Minibinder substitutions against an Actinomycetes nucleotidyltransferase

The binder covers a mostly helical surface of an Actinomycetes nucleotidyltransferase, where leucine, alanine and valine side chains lie among polar and charged ones. It is a 78-residue minibinder that meets this surface mainly through its second and third helices.

Target sequence: MPESQIRRVPHDLSSTNPELVVRAAAPTLIQLAEERGFTRLAVFSSVARHQARIDSDVDLLVEAPPGTGIRELLALQELFSTVMGRPVDLVTYGGLKPCLDDVRGEAVLL

Starting binder sequence: SMREKAEELFKEKEKELKEFLEKFPDESLERLAKNMMDSVIFLMNNIEDGEELYKVVKSYFEYMFKTLEKIVEEKKAQ

The predicted pose of the binder on its target:
């Protein structure tokens, strides 16, 4: 906690690279997803809460088409990571456990 | 100014992108490229600091071309 106590001015959300980059890239991410049958692309976790740091991962939720296997999901995740220039964690709504209902409630559709 | 350098970089990369798309005519790639250029315009309108803007625009174009190249390679493998 010492590093957070040294900061005297709250981090300006407009200067947070991951949040701004996600907003900028949203149409690109949506196109890549939709062309592959995925829908309902959303951001969650630290970016959704405006708490992301410059080195934060980007957490995204997506609805996968029926019959989607792990290989297809990981391929889309890799494309998203390339677009974003940083690691992206891509999760499906159906893959969320019931104890993570807060994730569904905090998610912000792109 | 660094903002002016970011604008010069944008024009340079716009030309490179047009040349890339001429080599790989594809409607999906054209739409993707348009969305990516719109992303850069969004960044130019939402980053006030010129040094930050230049760095971000430069990085975004690097990732843009990496993404486009990856998509072209995927299409060739099909």

All structures and binding outcomes here are computed predictions, with no measurements behind them. Each round is compared with the parent, meaning the best design up to that point.

1. S39K replaces a helix 2 serine that rests against target Ala24 and hydrogen bonds to its backbone. The predicted effect on binding, judged against the parent, is a large reduction. The variant cannot be placed reliably on the target and is dropped. A plausible cause is the cost of burying a charge in this largely nonpolar spot.

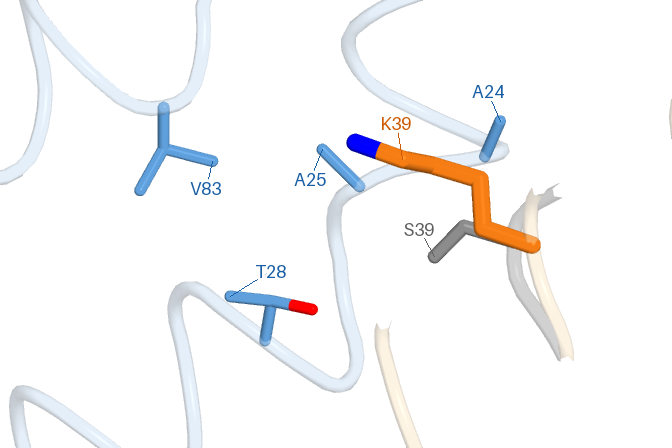
S39K is shown near target Ala24, Ala25, Thr28 and Val83, with the old side chain gray, the new one orange and the target residues blue. Dashes in these pictures mark polar contacts in a single prediction; a bond that most other predictions lack is treated as absent in the text.

2. N46E changes an asparagine at the end of helix 2 that lies against target Leu20. The substitution is predicted to favor complex formation, and the variant becomes the parent. Glu46 still touches Leu20, while binder Glu52, Ser59 and Tyr63 gain contacts with target Pro10, the Leu13 backbone and Thr82, respectively. The benefit may come from this closer seating of helix 3.

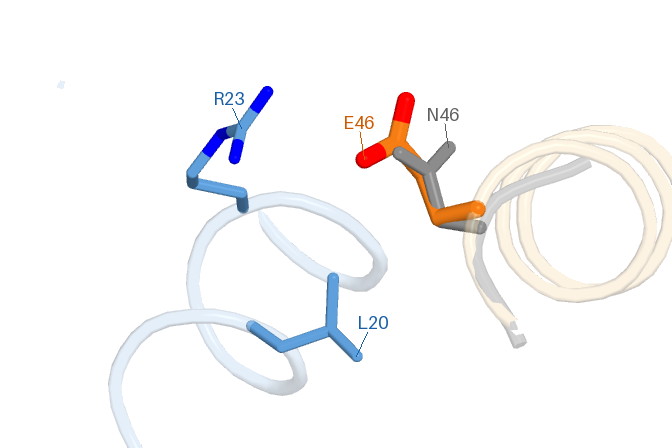
N46E is shown with target Leu20 and Arg23.

3. D49W and E52V alter a loop aspartate that grazes target Val9 and a helix 3 glutamate that touches target Val9 and Pro10. In this variant, the modelled association is about as strong as in the parent, which is retained. Trp49 lies against Val9 and Val52 keeps both neighbors, but binder Val56 loses target Thr16. Extra hydrophobic surface at this edge seems to offer little.

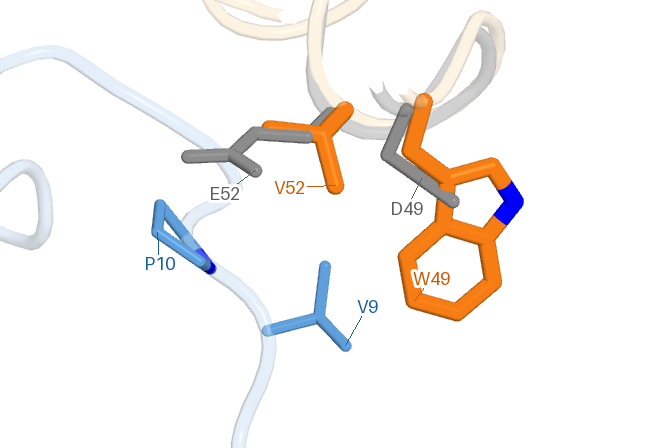
E52V and D49W are shown with target Val9 and Pro10.

4. S39A removes the helix 2 hydroxyl that bonds to the backbone of target Ala24, and Y60R replaces a helix 3 tyrosine resting on target Leu13. The computed effect on binding is positive, and both substitutions are carried forward. Ala39 stays against Ala24, while Arg60 hydrogen bonds to the backbone of target Val83 and Met84. Binder Asn35 gains target Thr28, although some contacts with target Pro10, His11 and Leu20 go. Arginine probably suits the free carbonyls at the end of a target helix, and alanine generally stabilizes helices, but neither can be credited alone.

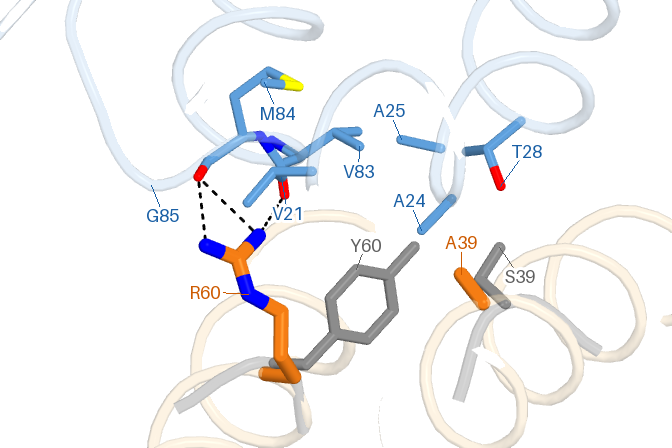
Y60R and S39A are shown with target residues including Ala24, Val83 and Met84.

5. N35Y and K70Y introduce two tyrosines. Binder Asn35, in helix 2, touches target Pro27 and Thr28 and hydrogen bonds to Gln31; binder Lys70, in helix 3, forms a salt bridge with target Glu78 and lies along Leu79 and Thr82. Relative to the parent, the expected result is a large reduction in binding, so the pair is discarded. Tyr35 keeps its neighbors without the hydrogen bond, and Tyr70 touches only Leu79. The binder shifts, and its Arg31 loses a salt bridge to target Glu35. Trading matched polar contacts for bulky rings is the likely cause, though the share of each site is unknown.

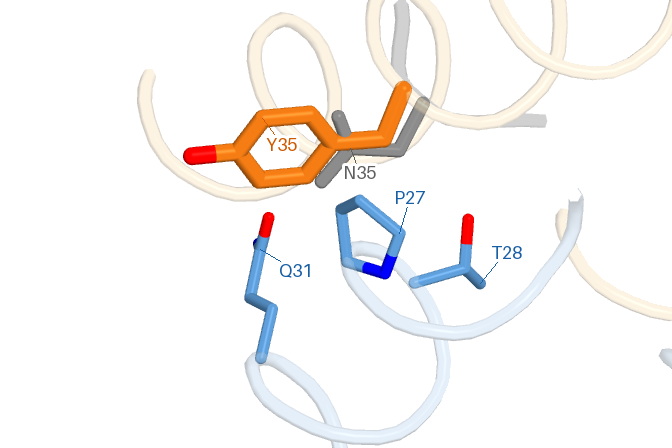
N35Y is shown with target Pro27, Thr28 and Gln31.

6. R31N and F42M change helix 2, where the arginine touches target Gln31 and pairs with Glu35, and the phenylalanine covers target Leu20 and Ala24. Together they are predicted to leave complex formation essentially unaffected, and the parent stands. Asn31 hydrogen bonds to Gln31, while Met42 touches only Ala24. The new bond may offset the losses, or the lost contacts may matter little.

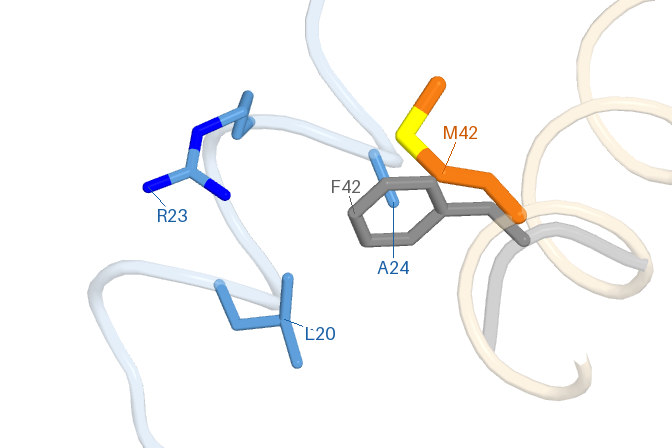
F42M is shown with target Leu20, Arg23 and Ala24.

7. L43F enlarges a helix 2 leucine that sits against target Leu20 and Ala24. The variant is expected to bind about as strongly as the parent and is not kept. Phe43 additionally reaches target Ser15 and Val21, but binder Glu46 loses Leu20. There appears to be room for a ring, with no net benefit from filling it.

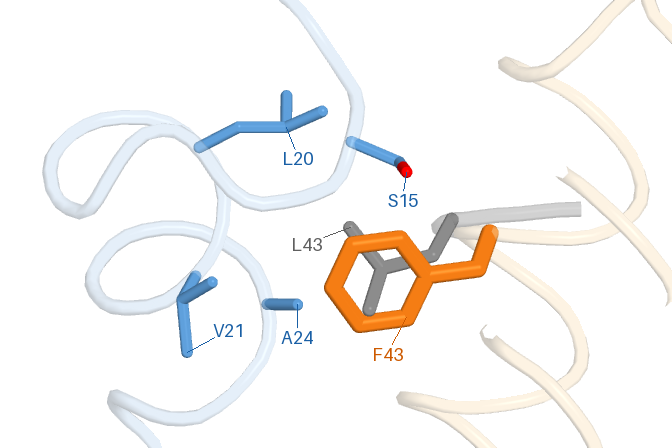
L43F is shown with target Ser15, Leu20, Val21 and Ala24.

8. K66G removes a helix 3 side chain that only brushes target Thr82. Its predicted effect on binding is neutral, leaving the parent in place. Gly66 remains just within reach of Thr82, and binder Tyr63 picks up target Asp12. The lysine probably contributes little to the interface.

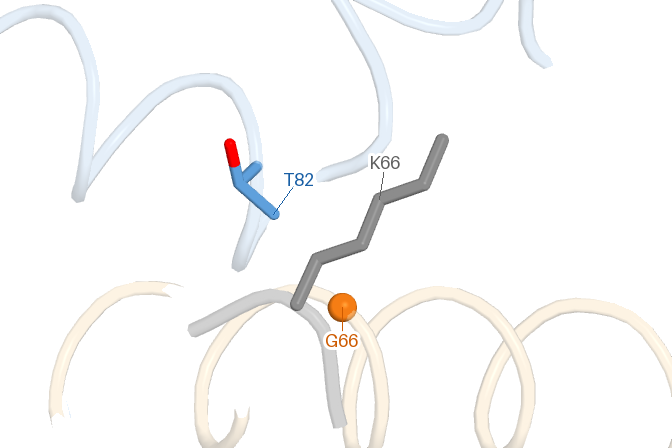
K66G is shown with target Thr82.

9. M36Q and Y63L replace a helix 2 methionine on target Thr28 and a helix 3 tyrosine on target Gly85. Judged against the parent, the computed effect on binding is neutral, and neither is adopted. Both new residues keep those partners. Binder Ile71 gains target Leu79, while binder Arg31 and Leu32 part from target Glu35 and Thr28, respectively. Neither substituted site seems to demand its original chemistry.

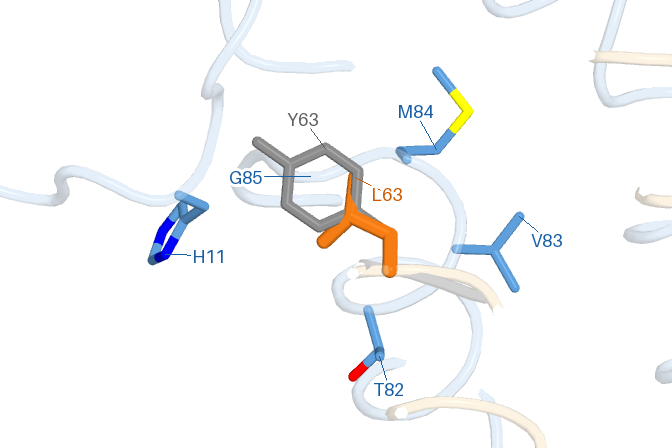
Y63L is shown with target His11 and Thr82 through Gly85.

10. A39M lengthens the helix 2 alanine facing target Ala24. It is expected to leave complex formation much as it is, so alanine stays. Met39 also reaches target Ala25 and Val83, and the binder shifts, gaining contacts with target Asp12 and Leu13 while losing some with Leu20, Thr28 and Met84. Since a long neutral chain is accommodated, the lysine result in round 1 more likely reflects charge than length.

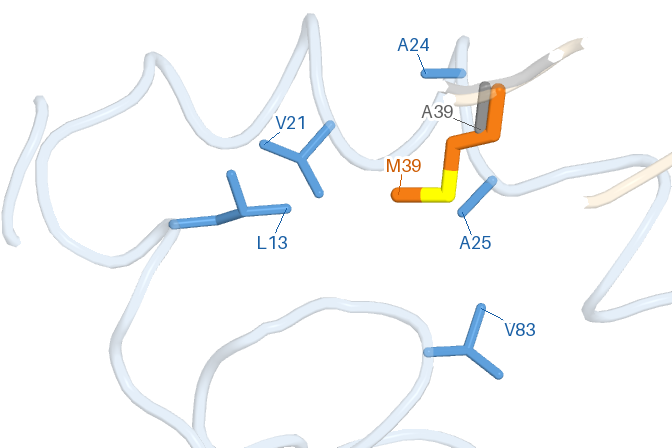
A39M is shown with target Leu13, Val21, Ala24, Ala25 and Val83.

11. L32I and F42H both lie in helix 2. The leucine touches target Thr28, Gln31 and Leu32, with a backbone hydrogen bond to Gln31, and the phenylalanine covers target Leu20 and Ala24. The variant's modelled hold on the target roughly matches the parent's, and the parent is kept. Ile32 retains all three neighbors without the hydrogen bond, His42 exchanges Leu20 for target Arg23, and binder Met36 gains target Val83. Similar side-chain sizes probably preserve the fit.

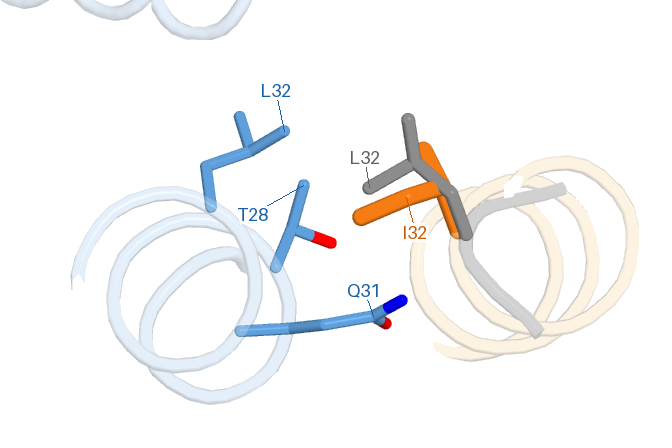
L32I is shown with target Thr28, Gln31 and Leu32.

12. R60K and I71E change helix 3, where the arginine bonds to the backbone of target Val83 and Met84 and the isoleucine skims target Leu32, Arg36 and Leu79. The predicted effect on binding is negative, and the pair is rejected. Lys60 makes neither hydrogen bond. Glu71 touches target Leu32 and forms a salt bridge with Arg36, but also approaches the like-charged Glu35. The lost bonds, the repulsion or both could be responsible.

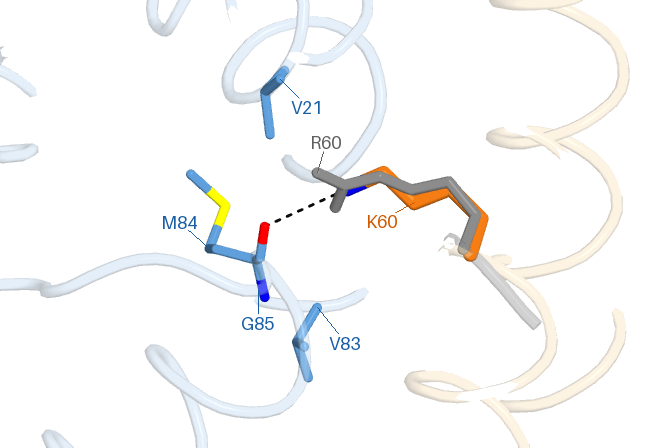
R60K is shown with target Val21, Val83, Met84 and Gly85.

13. E46L and I47Q replace the helix 2 glutamate on target Leu20 and the adjoining loop isoleucine on target Ser15. Compared with the parent, the expected effect on binding is neutral, and neither is retained. Leu46 touches Leu20, but binder Phe42 and Leu43 no longer do, and Gln47 only grazes target Ser14 and Ser15. The new leucine may simply take over packing from its neighbors.

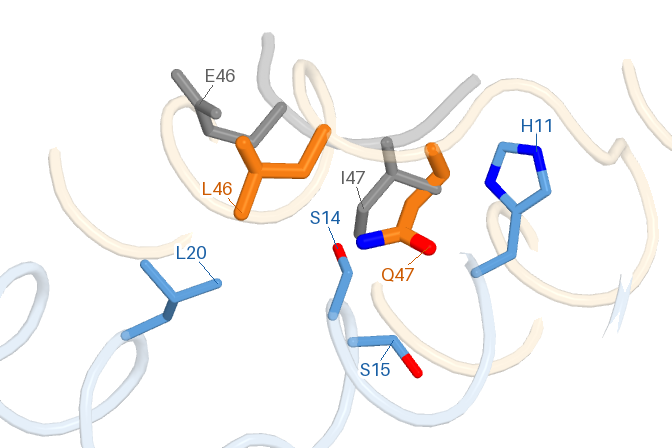
I47Q and E46L are shown with target His11, Ser14, Ser15 and Leu20.

14. Y63T shortens the helix 3 residue lying over target Gly85. Complex formation is predicted to be largely unaffected, so the parent remains. Thr63 meets target Thr82 instead, and the binder shifts much as in round 10. Gains at target Asp12 and Leu13 may balance losses at Leu20, Thr28 and Met84.

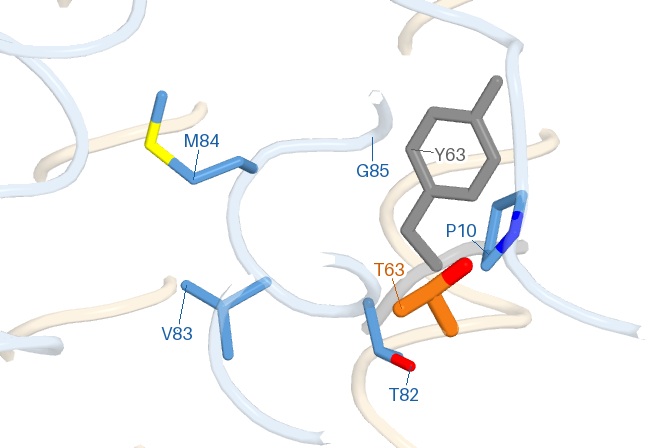
Y63T is shown with target Pro10 and Thr82 through Gly85.

15. E52D trims a helix 3 glutamate that, in the current parent, hydrogen bonds to both the backbone and side chain of target Ser15. Computed binding is about as strong as in the parent, and glutamate is kept. Asp52 hardly reaches Ser15, which suggests that these bonds add little, perhaps because water can replace them.

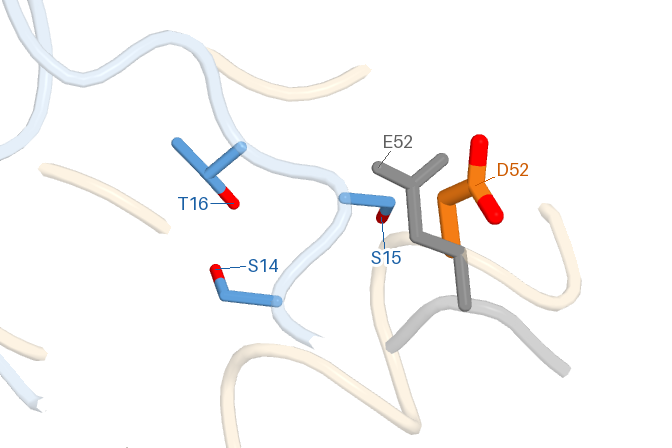
E52D is shown with target Ser14, Ser15 and Thr16.

16. S28G and F42Y alter helix 2, where the serine hydrogen bonds to target Glu35 and, through its backbone, to Gln31, and the phenylalanine covers target Leu20 and Ala24. The modelled effect on binding is neutral, and the parent is unchanged. Gly28 keeps the backbone bond and Tyr42 adds target Arg23, while target Glu35 loses its links to binder positions 28 and 31. Those links appear dispensable, unless the tyrosine compensates.

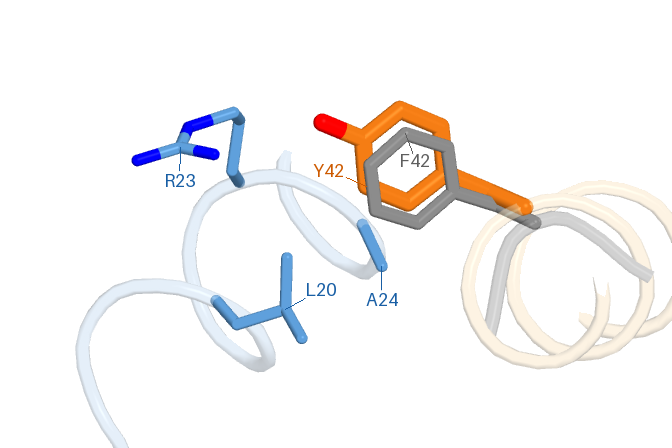
F42Y is shown with target Leu20, Arg23 and Ala24.

The best design overall comes from round 4 and carries S39A, N46E and Y60R. It is predicted to bind better than the starting design, with a confidently modelled interface.

Final binder sequence: SMREKAEELFKEKEKELKEFLEKFPDESLERLAKNMMDAVIFLMNEIEDGEELYKVVKSRFEYMFKTLEKIVEEKKAQ

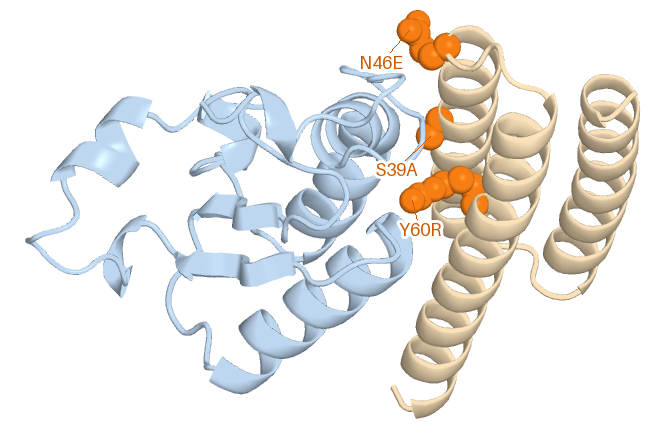
The whole final complex is shown with the target pale blue, the binder pale orange and the side chains changed by S39A, N46E and Y60R as orange spheres.

The predictions favor a binder whose helix 2 lays a mostly nonpolar face, formed by Leu32, Met36, Ala39, Phe42 and Leu43, across target Leu20, Ala24, Thr28 and Leu32. Binder position 39 suits an uncharged side chain, and glutamate is preferred over asparagine at 46, although leucine does as well there when paired with I47Q. The favored polar contacts join binder Asn35 to target Gln31, binder Arg60 to the backbone of target Val83 and Met84, and binder Lys70 to target Glu78, though support for each comes from paired substitutions. Binder Thr67 on target Val83 and binder Glu74 on target Arg36 also line the interface but are untested.

Binder positions 28, 31, 32, 36, 42, 43, 47, 49, 52, 63 and 66 accept the replacements tried without a clear predicted gain. The predictions argue against lysine at 39, tyrosines at 35 and 70 together, and lysine at 60 combined with glutamate at 71.